Biochemist: The target is an integrase DNA-binding domain-containing protein from Enterobacterales. The binder is an antibody Fv, numbered sequentially along each chain.
Target sequence: METFKFTKAKLESLPPAERGQVEYGDTVVNGLRIRIGTSGVKSFCISRKRNGKFIRAILGRFPDLSIDNARAKALEVLG
Starting design: VH: EVQLVESGGGLVQPGGSLRLSCAASGFTFSRYNMHWVRQAPGKGLEWVSAIMPDGSITYYADSVKGRFTISRDNSKNTLYLQMNSLRAEDTAVYYCARGQLIGREPAFNFDVWGQGTLVTVSS VL: DIQMTQSPSSLSASVGDRVTITCQASQDISDDLNWYQQKPGKAPKLLIYDASKLQTGVPSRFSGSGSGTDFTFTISSLQPEDIATYYCQQDDAWPLTFGQGTKVEIK

Structure prediction before any mutation:
């Protein structure tokens, strides 16, 4: 999985997936991801294994959910 | 040696068209986002347009939307700017600029620039 | 669009002086701020990226700081070869935007 620091410019520049979904990780908050389907819809999500348990959740869509708020939600959930 | 060389500038009348080219060498062109940045005589820098590495996504300043088209040919290591419906306020030196890669992470700052090509739009 | 305002528009200083230039963004851009030097008749050169990171090959007398909306660029000891116009540029959001520039001259 490719990672980079999330910025609005970088997230807007991500193309739709050719098939299925593509995920990228944020370098600022470990476990925060952006998921992109074939439609080009971009959804913040979390995916992290903690204490033997696997945590997965959809946090909201970019840009409606801001990067700052997505990071805050991810930190609250991942903890 | 990493190098960007612009060409295609010149004198054109208002409403005319020009096509700028930027020849890239010394790096893997297809891995980098590329930009045009212009500077009117005696004025500051203005970002004009961007194109992503595979050419699938482009961005434009509002001042040029609908008139300018950025494109690239990765097989020829060349960036282009098609400029249509030119106006006097488009008069500037046009720079080709490479978006930086920090390791494998793309950025939208400009670590390599050409020397520019002058476009003059005048009656 | 994010407006970038530099201050001052120009300054004149002596060799060896500490020079400070500020850049203010019209909204929070985190640390997504770059600084360029442009000498007369030349293309711009990247000096600082991500607000404070020194580009490879750039002398250590150049530095940057700040986050959010207020950023500072510093030349710790001005040299004759530092005569140039300096620009800030944000890459937080499209469209990318530059400050209007700060012209630095030697007294």
């Amino acid at each position: 999985m490719e990672t980079f620091k999330f910025t609005k410019a970088k997230l807007e520049s991500l193309p739709p997936a050719e098939r299925g979904q593509v995920e990228y990780g944020d370098t600022v908050v470990n476990g925060l991801r952006i998921r992109i389907g074939t439609s080009g819809v971009k959804s913040f999500c979390i995916s992290r294994k903690r204490n033997g348990k696997f945590i997965r959740a959809i946090l909201g869509r970019f840009p409606d959910l801001s990067i700052d708020n997505a990071r805050a939600k991810a930190l609250e959930v991942l903890g | 040696e990493v190098q960007l060389v612009e060409s295609g500038g010149g004198l054109v009348q208002p409403g005319g068209s020009l096509r700028l080219s930027c020849a890239a060498s010394g790096f893997t062109f297809s891995r980098y986002n590329m930009h045009w940045v212009r500077q009117a005589p005696g004025k500051g820098l203005e970002w004009v347009s961007a194109i992503m590495p595979d050419g699938s996504i482009t961005y434009y300043a509002d001042s040029v939307k609908g008139r300018f088209t950025i494109s690239r040919d990765n097989s020829k290591n060349t960036l282009y700017l098609q400029m249509n419906s030119l106006r006097a306020e488009d008069t500037a030196v046009y720079y080709c600029a490479r978006g930086q890669l920090i390791g494998r992470e793309p950025a939208f700052n400009f670590d390599v620039w050409g020397q520019g090509t002058l476009v003059t739009v005048s009656s | 669009d994010i407006q970038m305002t530099q201050s001052p528009s120009s300054l004149s200083a002596s060799v060896g002086d500490r020079v400070t230039i500020t850049c203010q963004a019209s909204q929070d851009i985190s640390d997504d701020l770059n600084w360029y030097q442009q000498k007369p008749g030349k293309a711009p050169k990247l000096l600082i990226y991500d607000a404070s990171k020194l580009q490879t090959g750039v002398p250590s007398r150049f530095s940057g700081s700040g986050s959010g909306t207020d950023f500072t660029f510093t030349i710790s000891s001005l040299q004759p070869e530092d005569i140039a116009t300096y620009y800030c540029q944000q890459d937080d959001a499209w469209p990318l935007t530059f400050g209007q520039g700060t012209k630095v001259e030697i007294k």
How does the starting design sit?

Structural biologist: It covers the target's first fifteen or so residues, a stretch with several lysines. Heavy-chain Glu105 reaches the target's Phe4, Lys5 and Lys10, while Phe108 lies against Ala9 and Lys10. Heavy-chain Met52, Ile57 and Tyr59 cover the area around Ser13. Light-chain Asp31 and Asp32 pair with Lys5, Asp92 pairs with Lys8, and Trp94 sits over Ala9 and Glu12. Both structures and outcomes here are a model's calculations, plausible but not tested by experiment.

Biochemist: First round: heavy-chain R104K. Arg104 only grazes the target's Glu2. True or false: the replacement makes a weaker binder?

Structural biologist: True, it is predicted to be weaker, so Arg104 stays. The model gives Lys104 no reliable position. Both side chains are positively charged, and such a slight contact doesn't explain the loss.

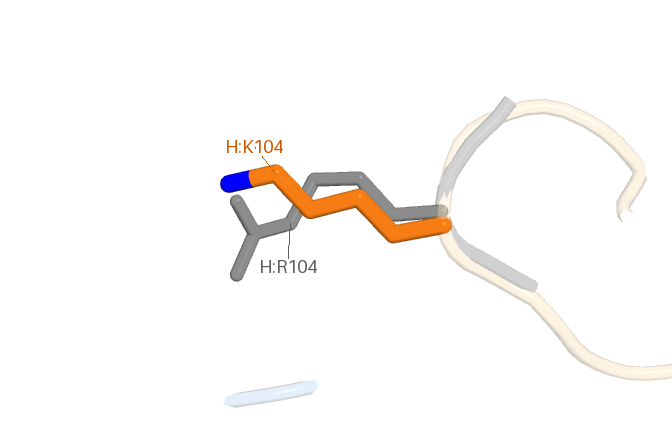
Close-up of heavy-chain R104K, with the old side chain in gray and the new one in orange; no target residue, which would be blue, is close enough to be drawn. In every panel, a dashed line is a polar contact in that particular model; the text goes by what most predictions agree on, which may be fewer bonds.

Biochemist: Next, heavy-chain P106D. Pro106 makes a hydrogen bond to the target's Lys10 through its own backbone. What is the effect on affinity?

Structural biologist: Predicted affinity decreases, and Pro106 is kept. Asp106 isn't placed dependably. Perhaps the stiffness of proline helps this loop hold its shape; an acid near a lysine is evidently not enough by itself.

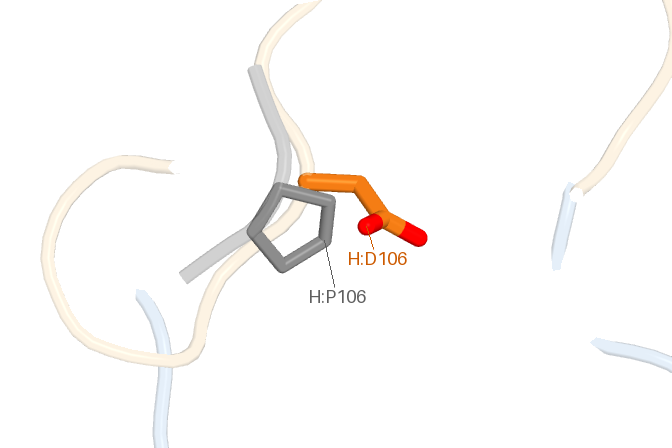
Close-up of heavy-chain P106D, the variant laid onto the earlier design's pose, with no target residue close enough to be drawn.

Biochemist: Heavy-chain F108Y now. Phe108 packs against the target's Ala9 and Lys10. Does adding a hydroxyl favour binding or disfavour it?

Structural biologist: It disfavours it, by prediction, and Phe108 remains. Tyr108 has no settled position in the model. The likely reason is that the extra polar group doesn't suit a spot where the ring was making nonpolar contact.

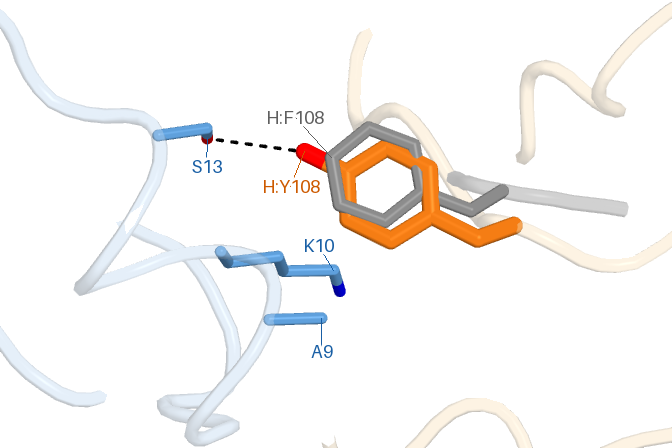
Close-up of heavy-chain F108Y, with the target's Ala9, Lys10 and Ser13 drawn.

Biochemist: A double replacement in the heavy chain: E105H with P106L. Glu105 packs on the target's Phe4, hydrogen-bonds to the backbone of Lys5 and forms a salt bridge with Lys10; Pro106 has its backbone bond to Lys10. Could the pair boost avidity?

Structural biologist: No, the pair is predicted to weaken binding, so neither is carried forward. The model can't place His105 or Leu106 with any certainty. Losing the acid that faces Lys10 probably hurts, but the two were tried together, so the blame can't be divided.

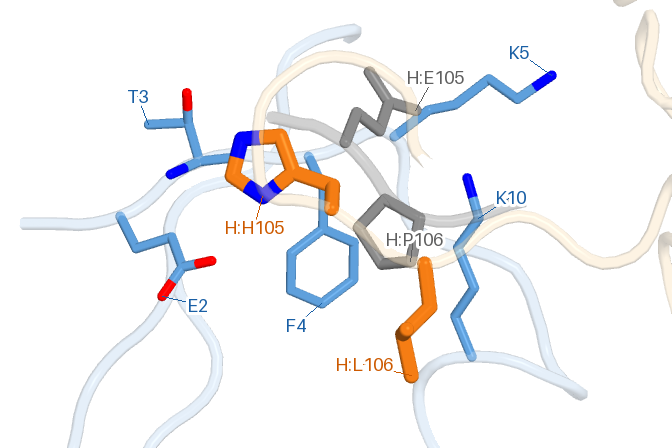
Close-up of heavy-chain E105H and P106L, with the target's Glu2, Thr3, Phe4, Lys5 and Lys10 drawn.

Biochemist: To the light chain, and D32L. Asp32 forms a salt bridge with the target's Lys5 and packs on Thr7. Does leucine strengthen the hold?

Structural biologist: No, binding is predicted to get weaker, and Asp32 stays. Leu32 has no dependable position. Leucine can neither pair with a lysine nor hydrogen-bond to it through its side chain, which may be the cost.

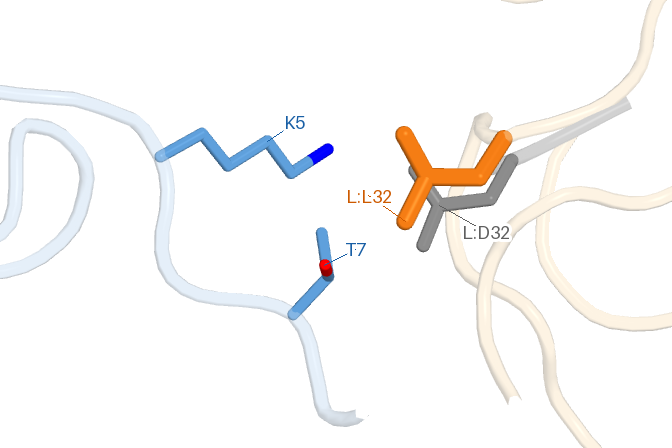
Close-up of light-chain D32L, with the target's Lys5 and Thr7 drawn.

Biochemist: Light-chain D91V. Asp91 only brushes the target's Thr7 and Ala9. True or false: valine makes a stronger binder?

Structural biologist: False; the model expects a weaker one, and Asp91 is retained. Val91 is not reliably positioned. The old contacts are too slight to explain the drop.

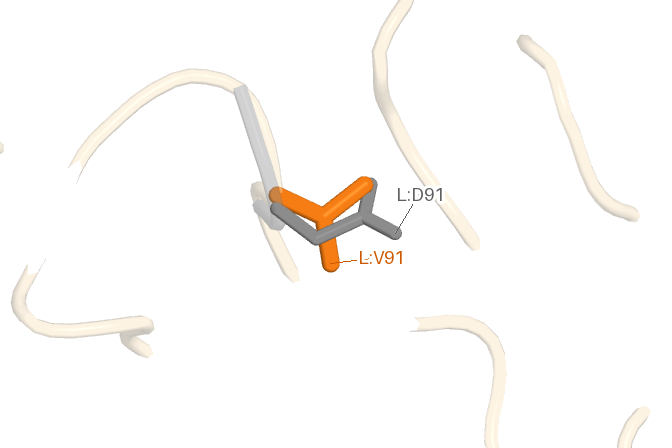
Close-up of light-chain D91V, with no target residue close enough to be drawn.

Biochemist: Back to light-chain position 32, this time D32N. The aspartate has its salt bridge with the target's Lys5 and its packing on Thr7. How does affinity respond?

Structural biologist: Predicted affinity increases, and D32N joins the running best. Asn32 swaps the salt bridge for a hydrogen bond to Lys5. It seems that a small polar side chain is enough here without the charge, though the contacts don't show why it should be better.

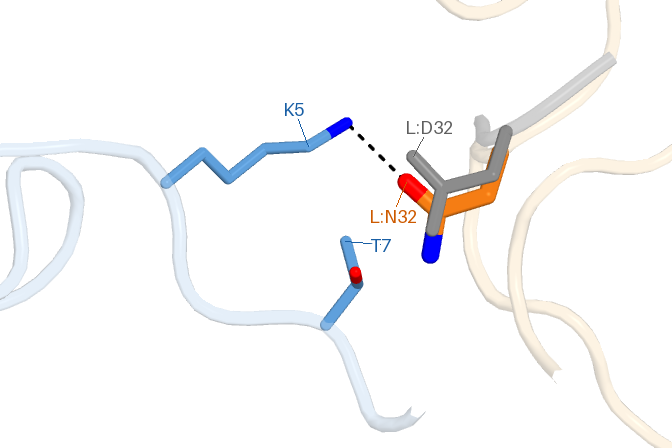
Close-up of light-chain D32N, with the target's Lys5 and Thr7 drawn.

Biochemist: Two heavy-chain replacements together: I57R and A107F. Ile57 packs on the target's Ser13 and Pro15, and Ala107 just grazes Lys10. Do they favour binding or disfavour it?

Structural biologist: They favour it, with a large predicted gain, and both are carried forward. Arg57 now hydrogen-bonds to the backbone of the target's Leu14, despite lying near the like-charged Lys42. Phe107 still only grazes Lys10, and Tyr59 loses a hydrogen bond to the backbone of Ser13. The new bond from Arg57 may help, but this round can't separate the two.

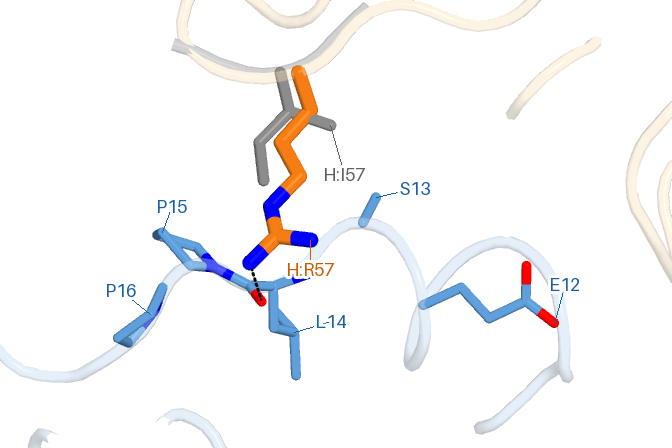
Close-up of heavy-chain I57R, with the target's Glu12, Ser13, Leu14, Pro15 and Pro16 drawn.

Biochemist: Light-chain D31A with N32R. Asp31 holds the target's Lys5 by a salt bridge, and Asn32 by a hydrogen bond. Could this pair boost avidity?

Structural biologist: No, the model predicts much weaker binding, and the running best is unchanged. Neither new side chain is placed with confidence. Removing an acid and adding a positive charge beside a lysine should both be unfavourable, but their shares are unknown.

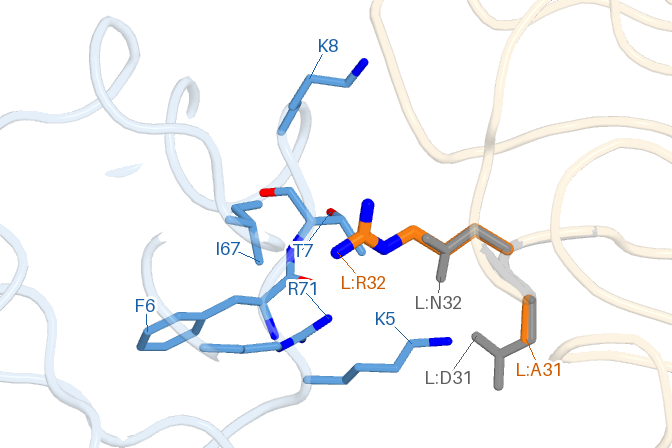
Close-up of light-chain D31A and N32R, the variant laid onto the earlier design's pose, with the target's Lys5, Phe6, Thr7, Lys8, Ile67 and Arg71 drawn.

Biochemist: Heavy-chain F107L. Phe107 makes only that glancing contact with the target's Lys10. Does leucine strengthen the hold?

Structural biologist: No, binding is predicted to weaken, and Phe107 stays. Leu107 touches Lys10 just as lightly, so the contacts don't account for the loss. All this says is that the aromatic side chain is preferred to leucine.

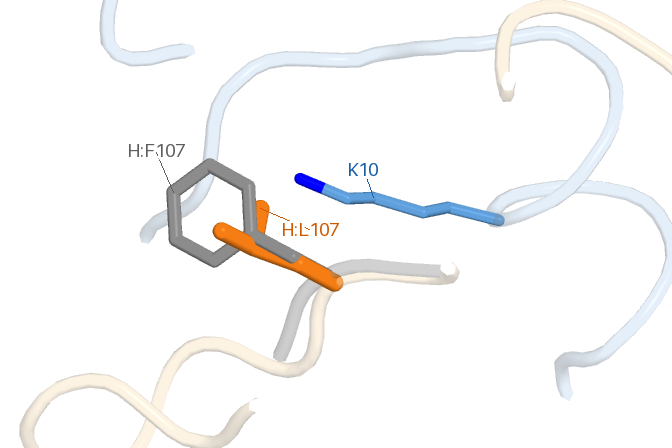
Close-up of heavy-chain F107L, with the target's Lys10 drawn.

Biochemist: Light-chain N32Y. Asn32 hydrogen-bonds to the target's Lys5. True or false: tyrosine makes a weaker binder?

Structural biologist: True, and much weaker by prediction, so Asn32 is kept. The model finds no trustworthy place for Tyr32. Its bulk is the probable problem, since a polar group alone doesn't rescue it.

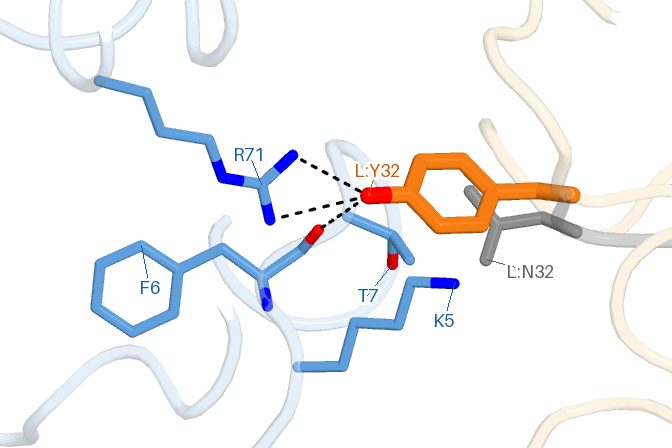
Close-up of light-chain N32Y, with the target's Lys5, Phe6, Thr7 and Arg71 drawn.

Biochemist: Light-chain A93R. Ala93 packs on the target's Lys8. What happens to affinity?

Structural biologist: No discernible effect is predicted, and the running best keeps Ala93. Arg93 still packs on Lys8 but brings a like charge close to it, and neighbouring Asp92 loses its salt bridge with that lysine. Those changes look unfavourable, so the contacts don't explain why the result is level.

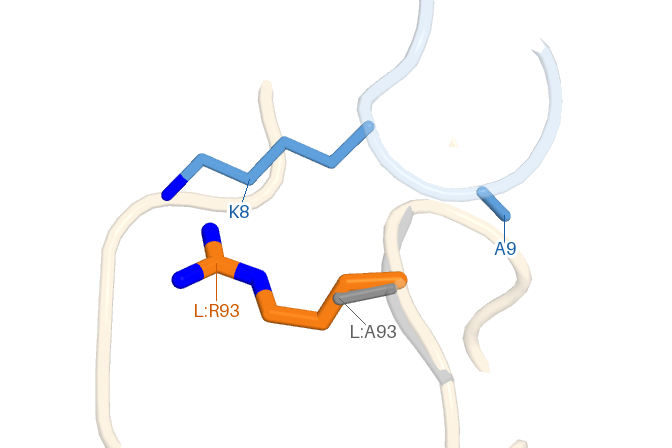
Close-up of light-chain A93R, with the target's Lys8 and Ala9 drawn.

Biochemist: Heavy-chain Y59F. Tyr59 hydrogen-bonds to the backbone of the target's Glu12 and packs on Ser13. Does losing the hydroxyl favour binding or disfavour it?

Structural biologist: It favours binding, according to the model, and Y59F enters the running best. Phe59 gives up the hydrogen bond and packs on both Glu12 and Ser13. Ring packing apparently matters more here than the hydroxyl.

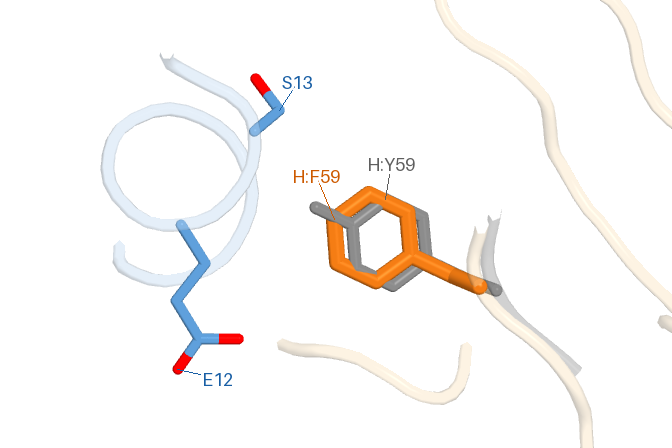
Close-up of heavy-chain Y59F, with the target's Glu12 and Ser13 drawn.

Biochemist: Heavy-chain E105D. Glu105 still packs on the target's Phe4, hydrogen-bonds to the backbone of Lys5 and pairs with Lys10. Could the shorter acid boost avidity?

Structural biologist: No, binding is predicted to stay level, and Glu105 remains. Asp105 keeps all three contacts, which fits the flat result. Nearby, Arg104 gains packing on Glu2 while Pro106 loses its backbone bond to Lys10.

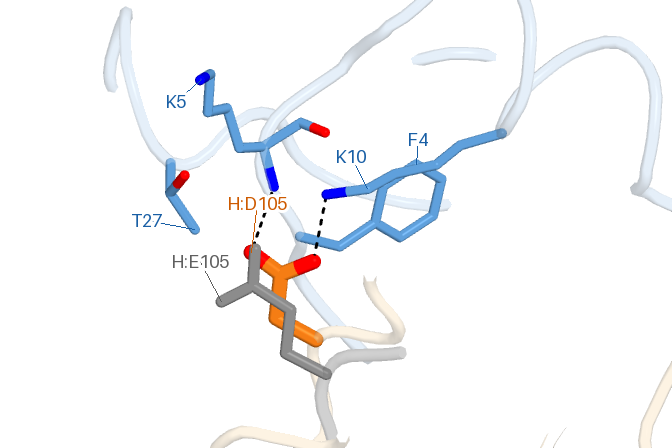
Close-up of heavy-chain E105D, with the target's Phe4, Lys5, Lys10 and Thr27 drawn.

Biochemist: Heavy-chain F59Y together with light-chain D91E. Phe59 packs on the target's Glu12 and Ser13; Asp91 brushes Thr7 and Ala9. Does the pair strengthen the hold?

Structural biologist: No, the prediction is weaker binding, and neither is adopted. Tyr59 regains its bond to the Glu12 backbone but packs only on Ser13. Glu91 makes slight contact with Thr7, Ala9 and Lys10. F59Y simply reverses the earlier gain, so it could explain the loss; the part played by D91E is unresolved.

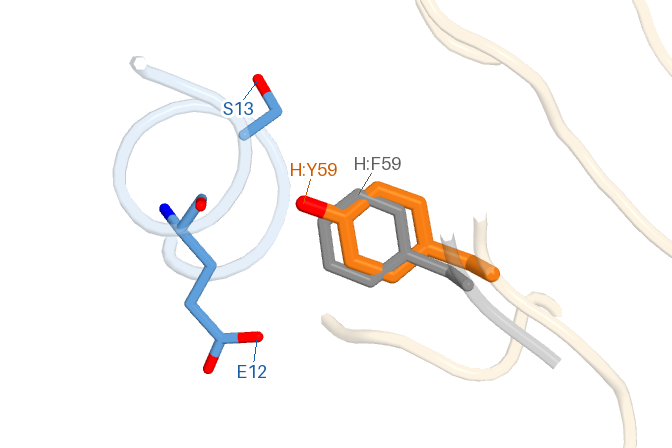
Close-up of heavy-chain F59Y, with the target's Glu12 and Ser13 drawn.

Biochemist: Heavy-chain S56P with light-chain D50W. Ser56 grazes the target's Pro15, and Asp50 forms a salt bridge with Lys5. True or false: the pair makes a stronger binder?

Structural biologist: False; predicted binding barely shifts, and the running best stands. Trp50 packs on Lys5 in place of the salt bridge, Pro56 has no lasting contact, and Arg57 loses its bond to the Leu14 backbone. Packing on the lysine may stand in for the charge pairing, but opposing effects of the two replacements could also cancel.

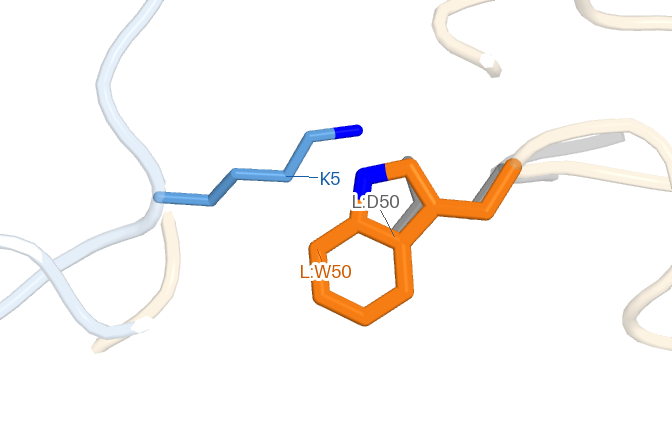
Close-up of light-chain D50W, with the target's Lys5 drawn.

Biochemist: Heavy-chain F108S. In the running best, Phe108 packs on the target's Ala9, Lys10 and Ser13. How does affinity change?

Structural biologist: Predicted affinity falls sharply, and Phe108 stays. Ser108 isn't reliably placed. A small polar side chain can't replace the ring's broad nonpolar surface, the likely reason for so large a loss.

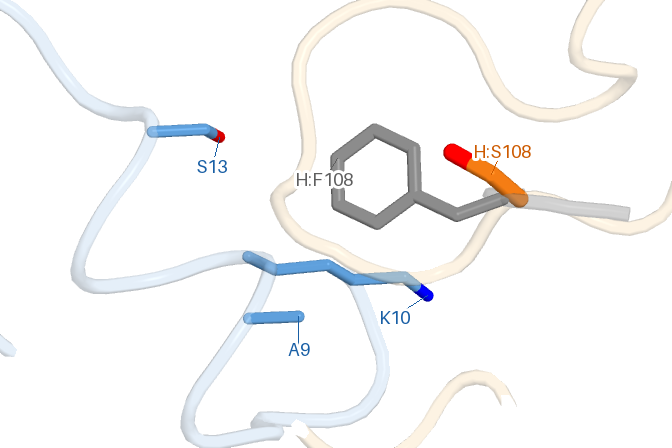
Close-up of heavy-chain F108S, the variant laid onto the earlier design's pose, with the target's Ala9, Lys10 and Ser13 drawn.

Biochemist: Which design leads overall?

Structural biologist: The one carrying light-chain D32N and heavy-chain I57R, A107F and Y59F, predicted to bind far better than the start.
Best design: VH: EVQLVESGGGLVQPGGSLRLSCAASGFTFSRYNMHWVRQAPGKGLEWVSAIMPDGSRTFYADSVKGRFTISRDNSKNTLYLQMNSLRAEDTAVYYCARGQLIGREPFFNFDVWGQGTLVTVSS VL: DIQMTQSPSSLSASVGDRVTITCQASQDISDNLNWYQQKPGKAPKLLIYDASKLQTGVPSRFSGSGSGTDFTFTISSLQPEDIATYYCQQDDAWPLTFGQGTKVEIK

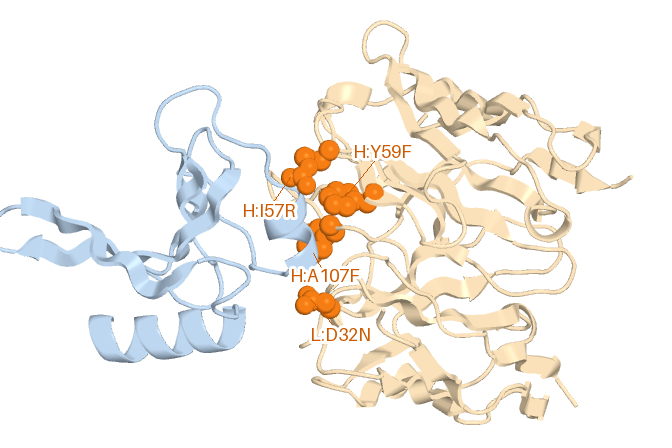
The whole final complex, with the target in pale blue, the binder in pale orange and the side chains that differ from the start as orange spheres.

Biochemist: So what does this target want from a binder?

Structural biologist: The predictions favour matching its lysines with acids and small polar groups, and covering the Ala9 to Ser13 stretch with aromatic rings.

In the heavy chain, position 108 needs phenylalanine: tyrosine loses and serine loses badly. Position 59 prefers phenylalanine to tyrosine. Position 105 accepts either acid, facing Lys5 and Lys10; histidine failed there, but only alongside P106L. Proline is the safest choice at 106. Arginine at 57 and phenylalanine at 107 arrived together with a large predicted gain, so their separate worth is open, though leucine at 107 is worse. Arginine beats lysine at 104 for no visible reason.

In the light chain, position 32 wants a small polar side chain beside Lys5. Asparagine does best, then aspartate; leucine and tyrosine lose, and arginine did badly in a pair. Asp31 also pairs with Lys5, but was replaced only in that same pair. Aspartate beats valine at 91. Position 93 tolerates arginine without benefit, and tryptophan at 50 was level, though tested only with S56P. Asp92 and Trp94 make contacts that look worth keeping, but no replacement tested them.

What to avoid is bulk or grease at light-chain 32, and polar substitutes for the ring at heavy-chain 108. Extra positive charge near the lysines earns nothing clear, except perhaps Arg57, which has a backbone to bond with.